User: What surface does this antibody Fv cover on its target, an AsnC family transcriptional regulator from Nitratireductor?

Target sequence: MRPVFVQLRCKPGKTYEVADALYEREIASELYSTSGDYDLLLKVYIDDGVDVGKFINDHIANVPGIERSLTTLTFKAF

Starting antibody: VH: EVQLQQSGAEVVRSGASVKLSCTASGFTSNNYLIHWVKQRPEKGLEWIGWIINPSRFSYVPKFQGKATMTADTSSNTAYLQLSSLTSEDTAVYYCNAKELLTPDNIRYWGQGTLVTVSA VL: DIVMTQSQKFMSTSVGDRVSITCKASQNIAIFLAWYQQKPGQSPKLMIYSATTRATGVPDRFTGSGSGTDFTLTISNMQSEDLADYFCQQKYERYSTFGAGTKLELK

Modelled complex:
Amino acid sequence: MRPVFVQLRCKPGKTYEVADALYEREIASELYSTSGDYDLLLKVYIDDGVDVGKFINDHIANVPGIERSLTTLTFKAF
Amino acid sequence: EVQLQQSGAEVVRSGASVKLSCTASGFTSNNYLIHWVKQRPEKGLEWIGWIINPSRFSYVPKFQGKATMTADTSSNTAYLQLSSLTSEDTAVYYCNAKELLTPDNIRYWGQGTLVTVSA
Amino acid sequence: DIVMTQSQKFMSTSVGDRVSITCKASQNIAIFLAWYQQKPGQSPKLMIYSATTRATGVPDRFTGSGSGTDFTLTISNMQSEDLADYFCQQKYERYSTFGAGTKLELK
């Protein structure tokens, strides 16, 4: 199982609603507010062999209030 | 080990207020999200809202004005105040908690507090 | 609000039976359905989340299935300790909601 990082841009005024929904779904390992083009940084653990793109679409991208997401895969922890 | 200890059962008169408590222990930090949940036998469980600290909270709309959530981080205690009590407020009230900024996605539940509203 | 409906309030069963408890959502909630077990005098215990994933320590005889609007909790080889109230919870959006519950009873 490996961590995957997802940056989320939320509709104006929807950031707390999106964060609450992600916590309710019990998939968020860590969730931070961020500056810049994105509003949230999400860390999730995904089982090896799972289609990461399908996981993001099924568990994250359909949260009401998300405009777009950017997924960063990880390979090795140092 | 993580535990949530809730305050004891309350019998209160209609129209009065009651304040319930939920004290956390065993978490690795003081950064956790507390949910409050109402349970009535015929209506099931209803989410009331959540609180992290005095400046970060949210209420389900039907509980706006009925419920007031507060927290005292020095004592690791969250509070739920219910106002203008009616028979519809007779229920068991649970708190549950998730530690934030950890890989653990598990929620821990308190034992529940029975509130009985008398006429 | 998303309404969660458990059409059977009571189910009679026996040790060793296969039991299926259903839950229907008023709108598509994808896979964001949890199942809880609650015994008298106890707080709810999470059994299944994300429709099909068993929580840590939950026996293999508990199986969750479904997606969208129709969900099922199945208990194979029912044990006496499995007699409890079972309810579903949608976790699709900010304001989670619960079903009214299904109580398993001995015949």
């Amino acid at each position: 199982m490996r961590p995957v990082f997802v940056q989320l841009r939320c509709k104006p005024g929807k950031t707390y609603e999106v964060a609450d929904a992600l916590y309710e779904r019990e998939i968020a390992s860590e969730l931070y507010s961020t500056s810049g083009d994105y509003d949230l940084l999400l860390k999730v653990y995904i089982d090896d062999g799972v289609d990461v793109g399908k996981f993001i679409n099924d568990h994250i991208a359909n949260v009401p209030g998300i405009e777009r997401s950017l997924t960063t895969l990880t390979f090795k922890a140092f | 080990e993580v535990q949530l200890q809730q305050s004891g059962a309350e019998v209160v008169r209609s129209g009065a207020s009651v304040k319930l408590s939920c004290t956390a222990s065993g978490f690795t930090s003081n950064n956790y999200l507390i949910h409050w949940v109402k349970q009535r036998p015929e209506k099931g469980l209803e989410w009331i809202g959540w609180i992290i600290n005095p400046s970060r909270f949210s209420y389900v709309p039907k509980f706006q004005g009925k419920a007031t959530m507060t927290a005292d981080t020095s004592s690791n205690t969250a509070y739920l105040q219910l106002s203008s009590l009616t028979s519809e407020d007779t229920a068991v009230y649970y708190c549950n908690a998730k530690e934030l900024l950890t890989p653990d996605n598990i929620r821990y539940w308190g034992q529940g507090t029975l509130v009985t509203v008398s006429a | 609000d998303i309404v969660m409906t458990q059409s059977q309030k009571f189910m009679s069963t026996s040790v060793g039976d296969r039991v299926s408890i259903t839950c229907k959502a008023s709108q598509n909630i994808a896979i964001f359905l949890a199942w809880y077990q609650q015994k008298p005098g106890q707080s709810p215990k999470l059994m299944i989340y994300s429709a099909t994933t068993r929580a840590t320590g939950v026996p293999d005889r508990f199986t969750g299935s479904g997606s969208g609007t129709d969900f099922t909790l199945t208990i194979s080889n029912m044990q006496s300790e499995d007699l409890a109230d079972y309810f579903c919870q949608q976790k699709y959006e900010r304001y989670s909601t619960f079903g009214a519950g299904t109580k398993l009873e001995l015949k």

Expert: It covers a largely acidic patch of helix and loop, including Asp20, Tyr23, Glu24, Arg25 and Glu26, and extends to Asp58 and His59. All structures and binding outcomes here are computed rather than measured. Numbering runs sequentially along each chain, following no antibody scheme, and numbered residues without a heavy-chain or light-chain label belong to the target.

User: What happens with heavy-chain L101I plus light-chain Y92F/S96K? The leucine rests on Tyr32, the tyrosine hydrogen-bonds with Arg25 and Asn62, and the serine with Glu24.

Expert: This mutant is predicted to weaken binding, so the start remains the running best. No reliable pose emerges, and no single substitution can be blamed.

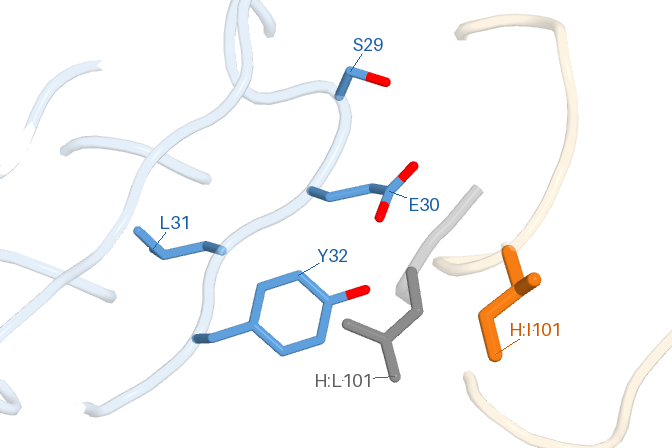
Heavy-chain L101I, overlaid on the earlier pose near Ser29, Glu30 and Tyr32, with the old side chain gray, the new one orange and target residues blue. The close-ups each come from a single predicted structure, whose polar contacts are dashed; only those that persist from model to model count as bonds in the text.

User: And heavy-chain S58K, where the serine just grazes Asp20?

Expert: It is expected to reduce affinity and is dropped. Lysine might seem suited to a nearby acid, but there is no dependable pose to explain the result.

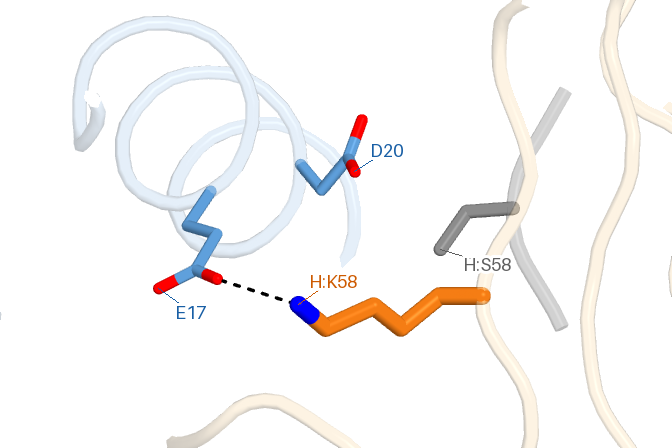
Heavy-chain S58K near Glu17 and Asp20.

User: What about heavy-chain L101K, replacing the leucine against Tyr32?

Expert: Predicted binding is essentially unchanged, so leucine stays. The lysine lies against Glu30 and hydrogen-bonds to Ser29 through its backbone, which needs no particular side chain. Gains and losses elsewhere may cancel.

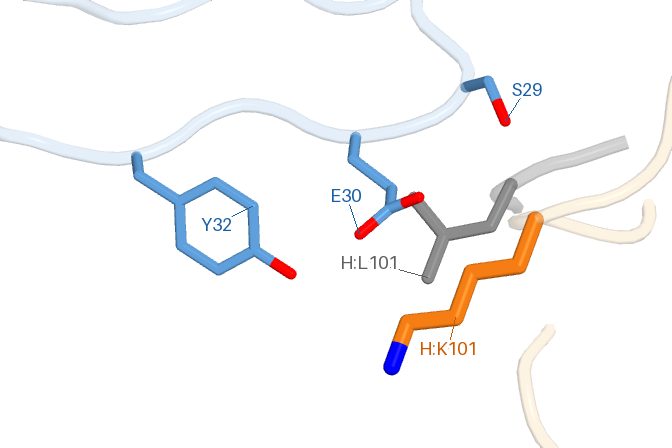
Heavy-chain L101K near Ser29, Glu30 and Tyr32, with the old binder overlaid on the new pose.

User: In CDR-L1, light-chain Phe32 touches Arg25, Asp58 and His59. How does F32L fare?

Expert: It is predicted to strengthen binding and becomes the running best. Leucine keeps the Arg25 and His59 contacts, while light-chain Ile31 takes over Asp58. The smaller side chain may let the loop settle more comfortably.

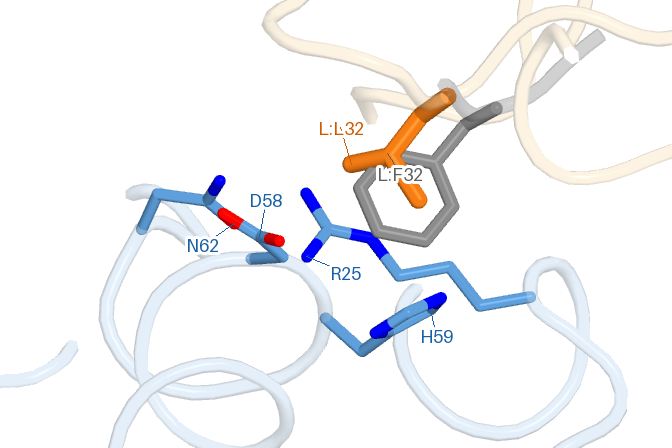
Light-chain F32L beside Arg25, Asp58 and His59.

User: What if light-chain I31N replaces that isoleucine on Asp58?

Expert: Affinity is expected to fall, so isoleucine stays. Asparagine adds a hydrogen bond to Asp58, but light-chain Tyr92 loses its packing against Asn62 and Pro64. The new bond may not repay the cost of stripping water from polar groups.

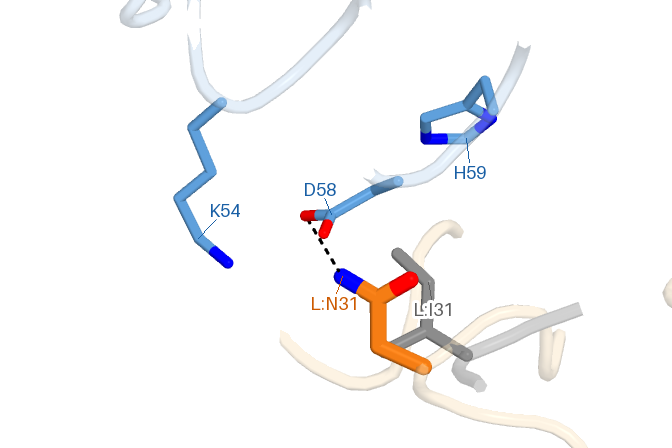
Light-chain I31N near Lys54, Asp58 and His59.

User: Light-chain Arg94, in CDR-L3, touches Glu17 and forms a salt bridge with Asp20. What does R94M do?

Expert: The prediction is weaker binding, and arginine is retained. Methionine still reaches Asp20 but cannot pair with its charge, which probably explains the loss. Light-chain Ser96 also lets go of Glu24.

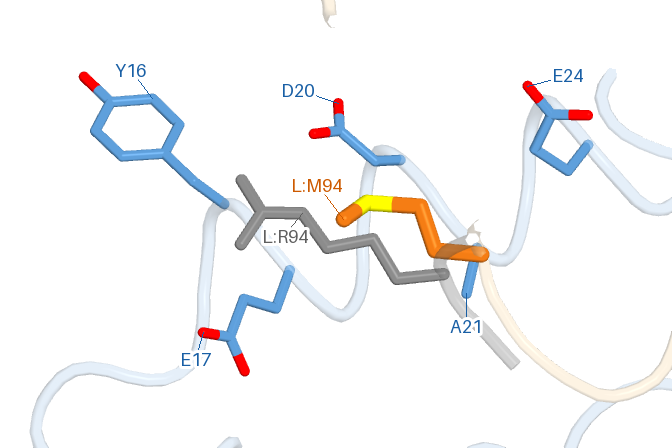
Light-chain R94M among Glu17, Asp20 and Glu24.

User: And heavy-chain P103E, where the CDR-H3 proline leans on Tyr45?

Expert: This substitution is expected to enhance affinity and joins the running best. Glutamate still leans on Tyr45, while heavy-chain Trp50 gains packing and a hydrogen bond with Glu24, and heavy-chain Arg56 reaches Tyr23. Removing proline's constraint may let the interface adjust, though some other contacts disappear.

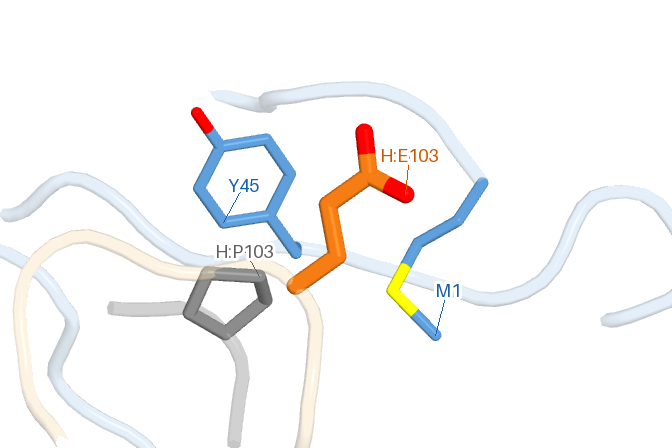
Heavy-chain P103E beside Met1 and Tyr45.

User: Heavy-chain Arg56, in CDR-H2, now pairs with Asp20 as well as touching Tyr23. What about R56E?

Expert: It is predicted to weaken binding and is set aside. The pose shifts, the glutamate lands against Tyr16, and heavy-chain Trp50 loses Glu24. Trading attraction to Asp20 for repulsion is a likely cause.

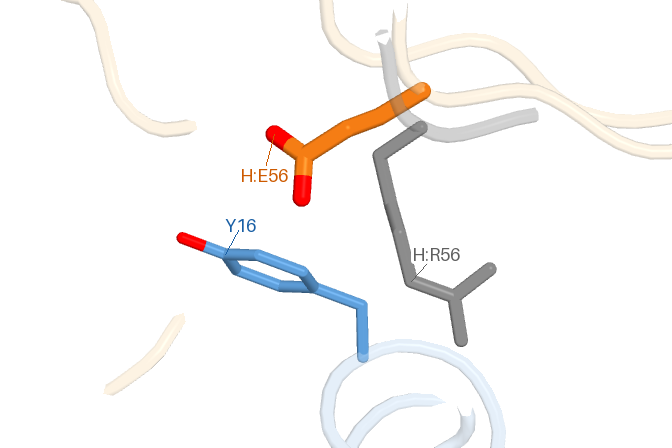
Heavy-chain R56E near Tyr16, with the old binder overlaid on the new pose.

User: Light-chain Ser50, in CDR-L2, hydrogen-bonds to His59. What follows from S50K?

Expert: A large drop in affinity is expected, so serine stays. The mutant cannot be placed with confidence; perhaps lysine is too long for a spot that suits a small hydrogen-bonding group.

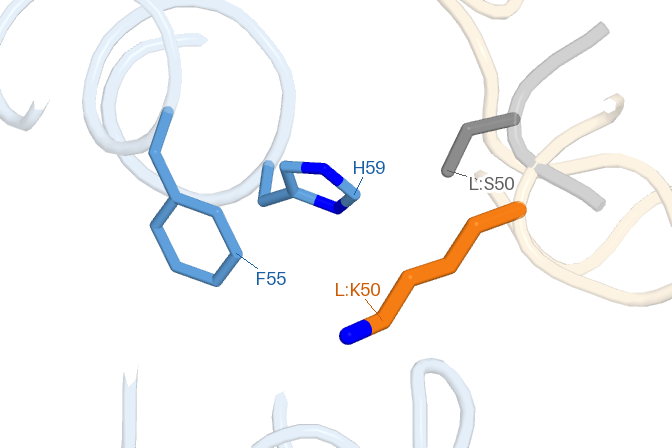
Light-chain S50K near Phe55 and His59.

User: Consider heavy-chain R107K with light-chain L32I/R94M. The heavy-chain arginine pairs with Glu26, the leucine touches Arg25 and His59, and the light-chain arginine now pairs with both Asp20 and Glu24.

Expert: Together they are predicted to weaken binding, and none is kept. Lysine and isoleucine preserve their predecessors' contacts, whereas methionine forfeits both salt bridges. That makes light-chain R94M a suspect, given its earlier result alone, although the others may contribute.

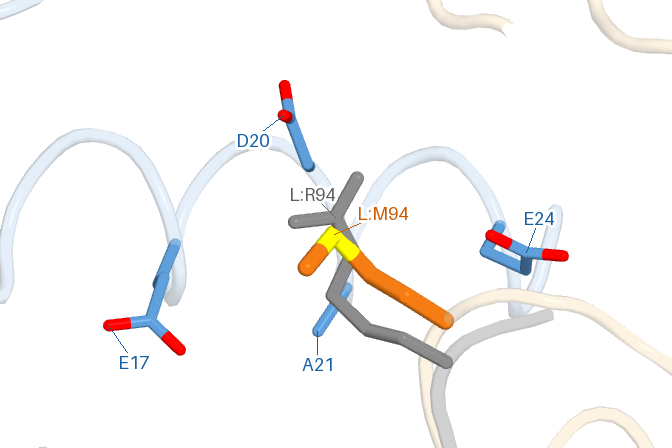
Light-chain R94M with Asp20, Ala21 and Glu24.

User: What if heavy-chain R56I replaces the arginine on Asp20 and Tyr23?

Expert: That is expected to reduce affinity, leaving the running best unchanged. Isoleucine finds no lasting contact with the target. Since a neutral and an acidic replacement both fall short, arginine's reach and positive charge probably matter here.

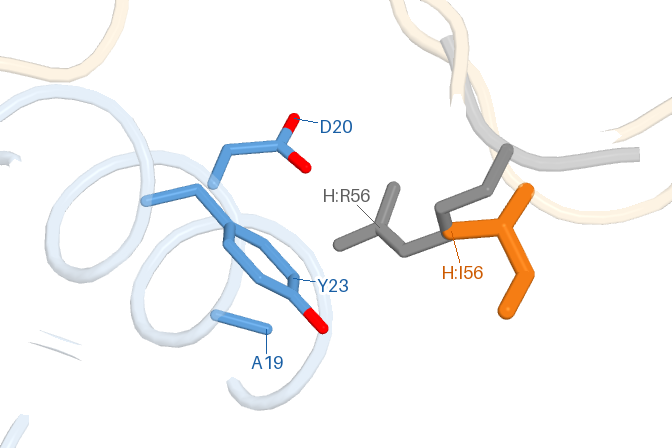
Heavy-chain R56I near Ala19, Asp20 and Tyr23.

User: How about light-chain I31P/K91E/Y92K? The isoleucine touches Asp58, the lysine forms a salt bridge with Glu26, and the tyrosine's backbone bonds to Arg25.

Expert: Binding is predicted to weaken sharply, and the mutant is discarded. It has no trustworthy pose. Glutamate could repel Glu26 and proline could distort CDR-L1, but this mutant cannot separate the effects.

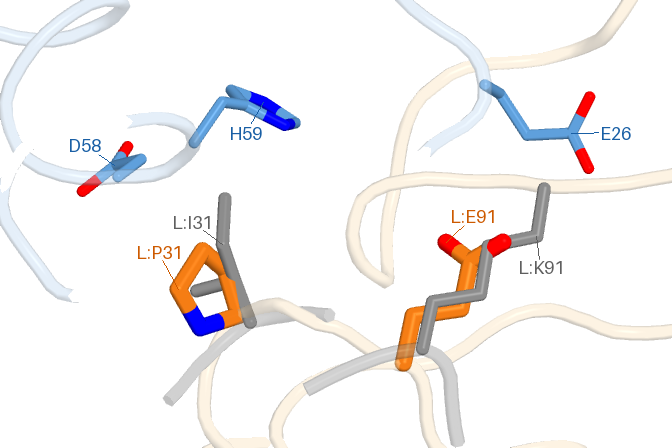
Light-chain I31P/K91E near Glu26, Asp58 and His59.

User: What does heavy-chain S58K do in the current running best, where serine brushes Asp20 and Glu24?

Expert: Here too it is expected to reduce affinity, so it is left out. Lysine forms a salt bridge with Asp20, but light-chain Arg94 loses its packing there. The two may compete for the same acid.

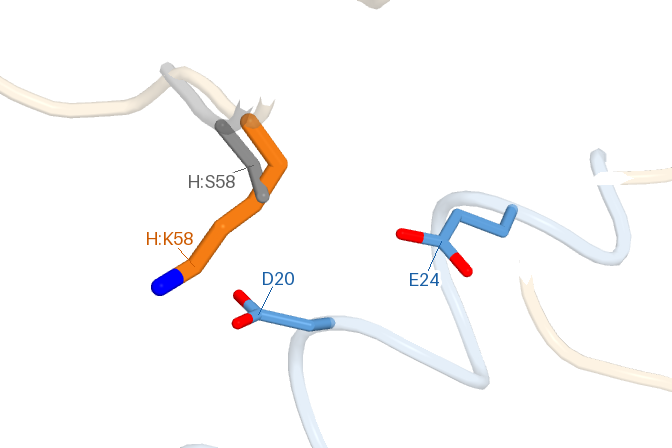
Heavy-chain S58K beside Asp20 and Glu24.

User: And light-chain K91E alone, at the lysine paired with Glu26?

Expert: It is predicted to weaken binding greatly and is rejected. No convincing pose is available, but repulsion from Glu26 is plausible. This substitution could account for much of the loss with light-chain I31P/K91E/Y92K.

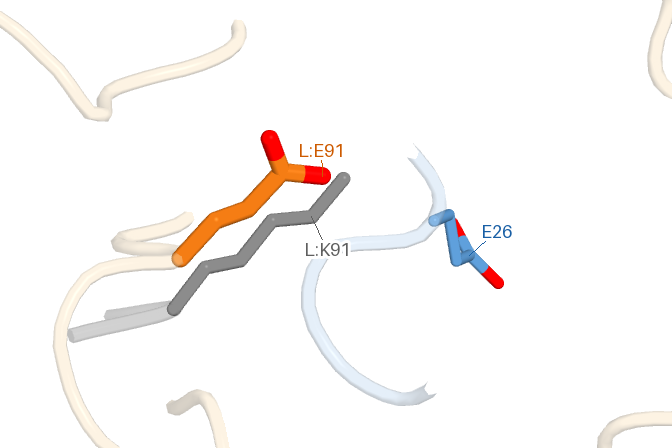
Light-chain K91E near Glu26.

User: Light-chain Leu32 sits against Arg25 and His59. What happens on reverting it with L32F?

Expert: Expected affinity falls steeply, so leucine stays. Phenylalanine regains Asp58, but heavy-chain Trp50 loses Glu24 and heavy-chain Arg56 loses its salt bridge to Asp20. The bulkier ring seems to gain local contact at the expense of the fit elsewhere.

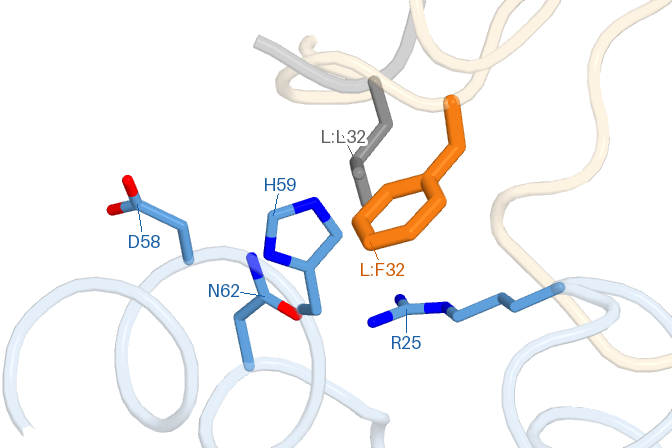
Light-chain L32F beside Arg25, Asp58 and His59.

User: What about heavy-chain K98R with light-chain K91L/Y92F? Both lysines touch Glu26, the light-chain one forming a salt bridge, and the tyrosine's backbone bonds to Arg25.

Expert: This combination is predicted to strengthen binding and becomes the running best. Arginine stays on Glu26 and adds a hydrogen bond to the Ala28 backbone. Leucine lies against Arg25 and Glu26, while phenylalanine keeps the backbone bond and touches Asn62. No substitution can take sole credit, but the light-chain salt bridge to Glu26 appears dispensable in this setting.

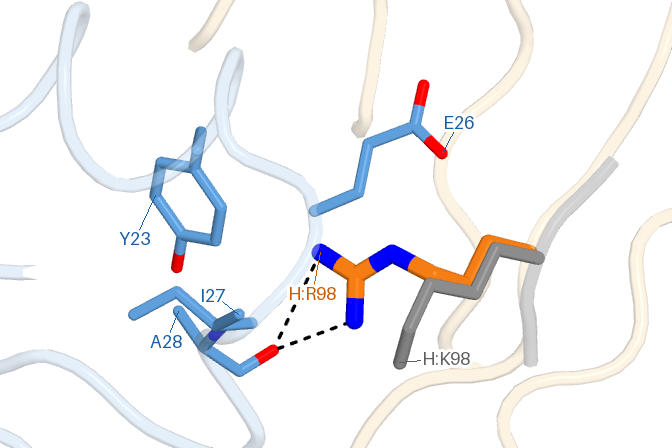
Heavy-chain K98R near Tyr23, Glu26 and Ala28.

User: Which design is best overall, and what does this target want from a binder?

Expert: The best carries heavy-chain K98R/P103E and light-chain F32L/K91L/Y92F. It is predicted to bind far more strongly than the start, with a confidently modelled interface.

Its sequence: VH: EVQLQQSGAEVVRSGASVKLSCTASGFTSNNYLIHWVKQRPEKGLEWIGWIINPSRFSYVPKFQGKATMTADTSSNTAYLQLSSLTSEDTAVYYCNARELLTEDNIRYWGQGTLVTVSA VL: DIVMTQSQKFMSTSVGDRVSITCKASQNIAILLAWYQQKPGQSPKLMIYSATTRATGVPDRFTGSGSGTDFTLTISNMQSEDLADYFCQQLFERYSTFGAGTKLELK

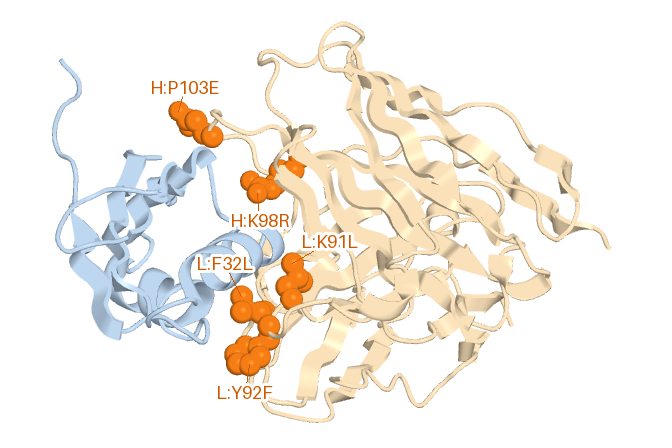
The whole final complex, with the target pale blue, the binder pale orange and side chains that differ from the start as orange spheres.

The predictions favor long, positive side chains at particular places on the acidic patch: heavy-chain Arg56 at Asp20, and light-chain Arg94 at Asp20 and Glu24. Heavy-chain Arg98 and Arg107 both meet Glu26, though neither is examined alone. Heavy-chain Trp50, never substituted, packs across Asp20, Tyr23 and Glu24.

Around Arg25, Asp58 and His59, they favor moderately sized hydrophobic residues at light-chain positions 31 and 32, and a small polar serine at light-chain 50. Leucine and phenylalanine fit light-chain 91 and 92, at least alongside heavy-chain Arg98. Glutamate is preferred to proline at heavy-chain 103, while heavy-chain 101, which hydrogen-bonds through its backbone, tolerates leucine or lysine.

They disfavor acids at heavy-chain 56 and light-chain 91, hydrophobic replacements for the arginines on Asp20, and, in the light chain, asparagine at 31 or phenylalanine at 32. They also disfavor lysine at heavy-chain 58 and light-chain 50: even on this acidic surface, positive charge appears to help only where it fits.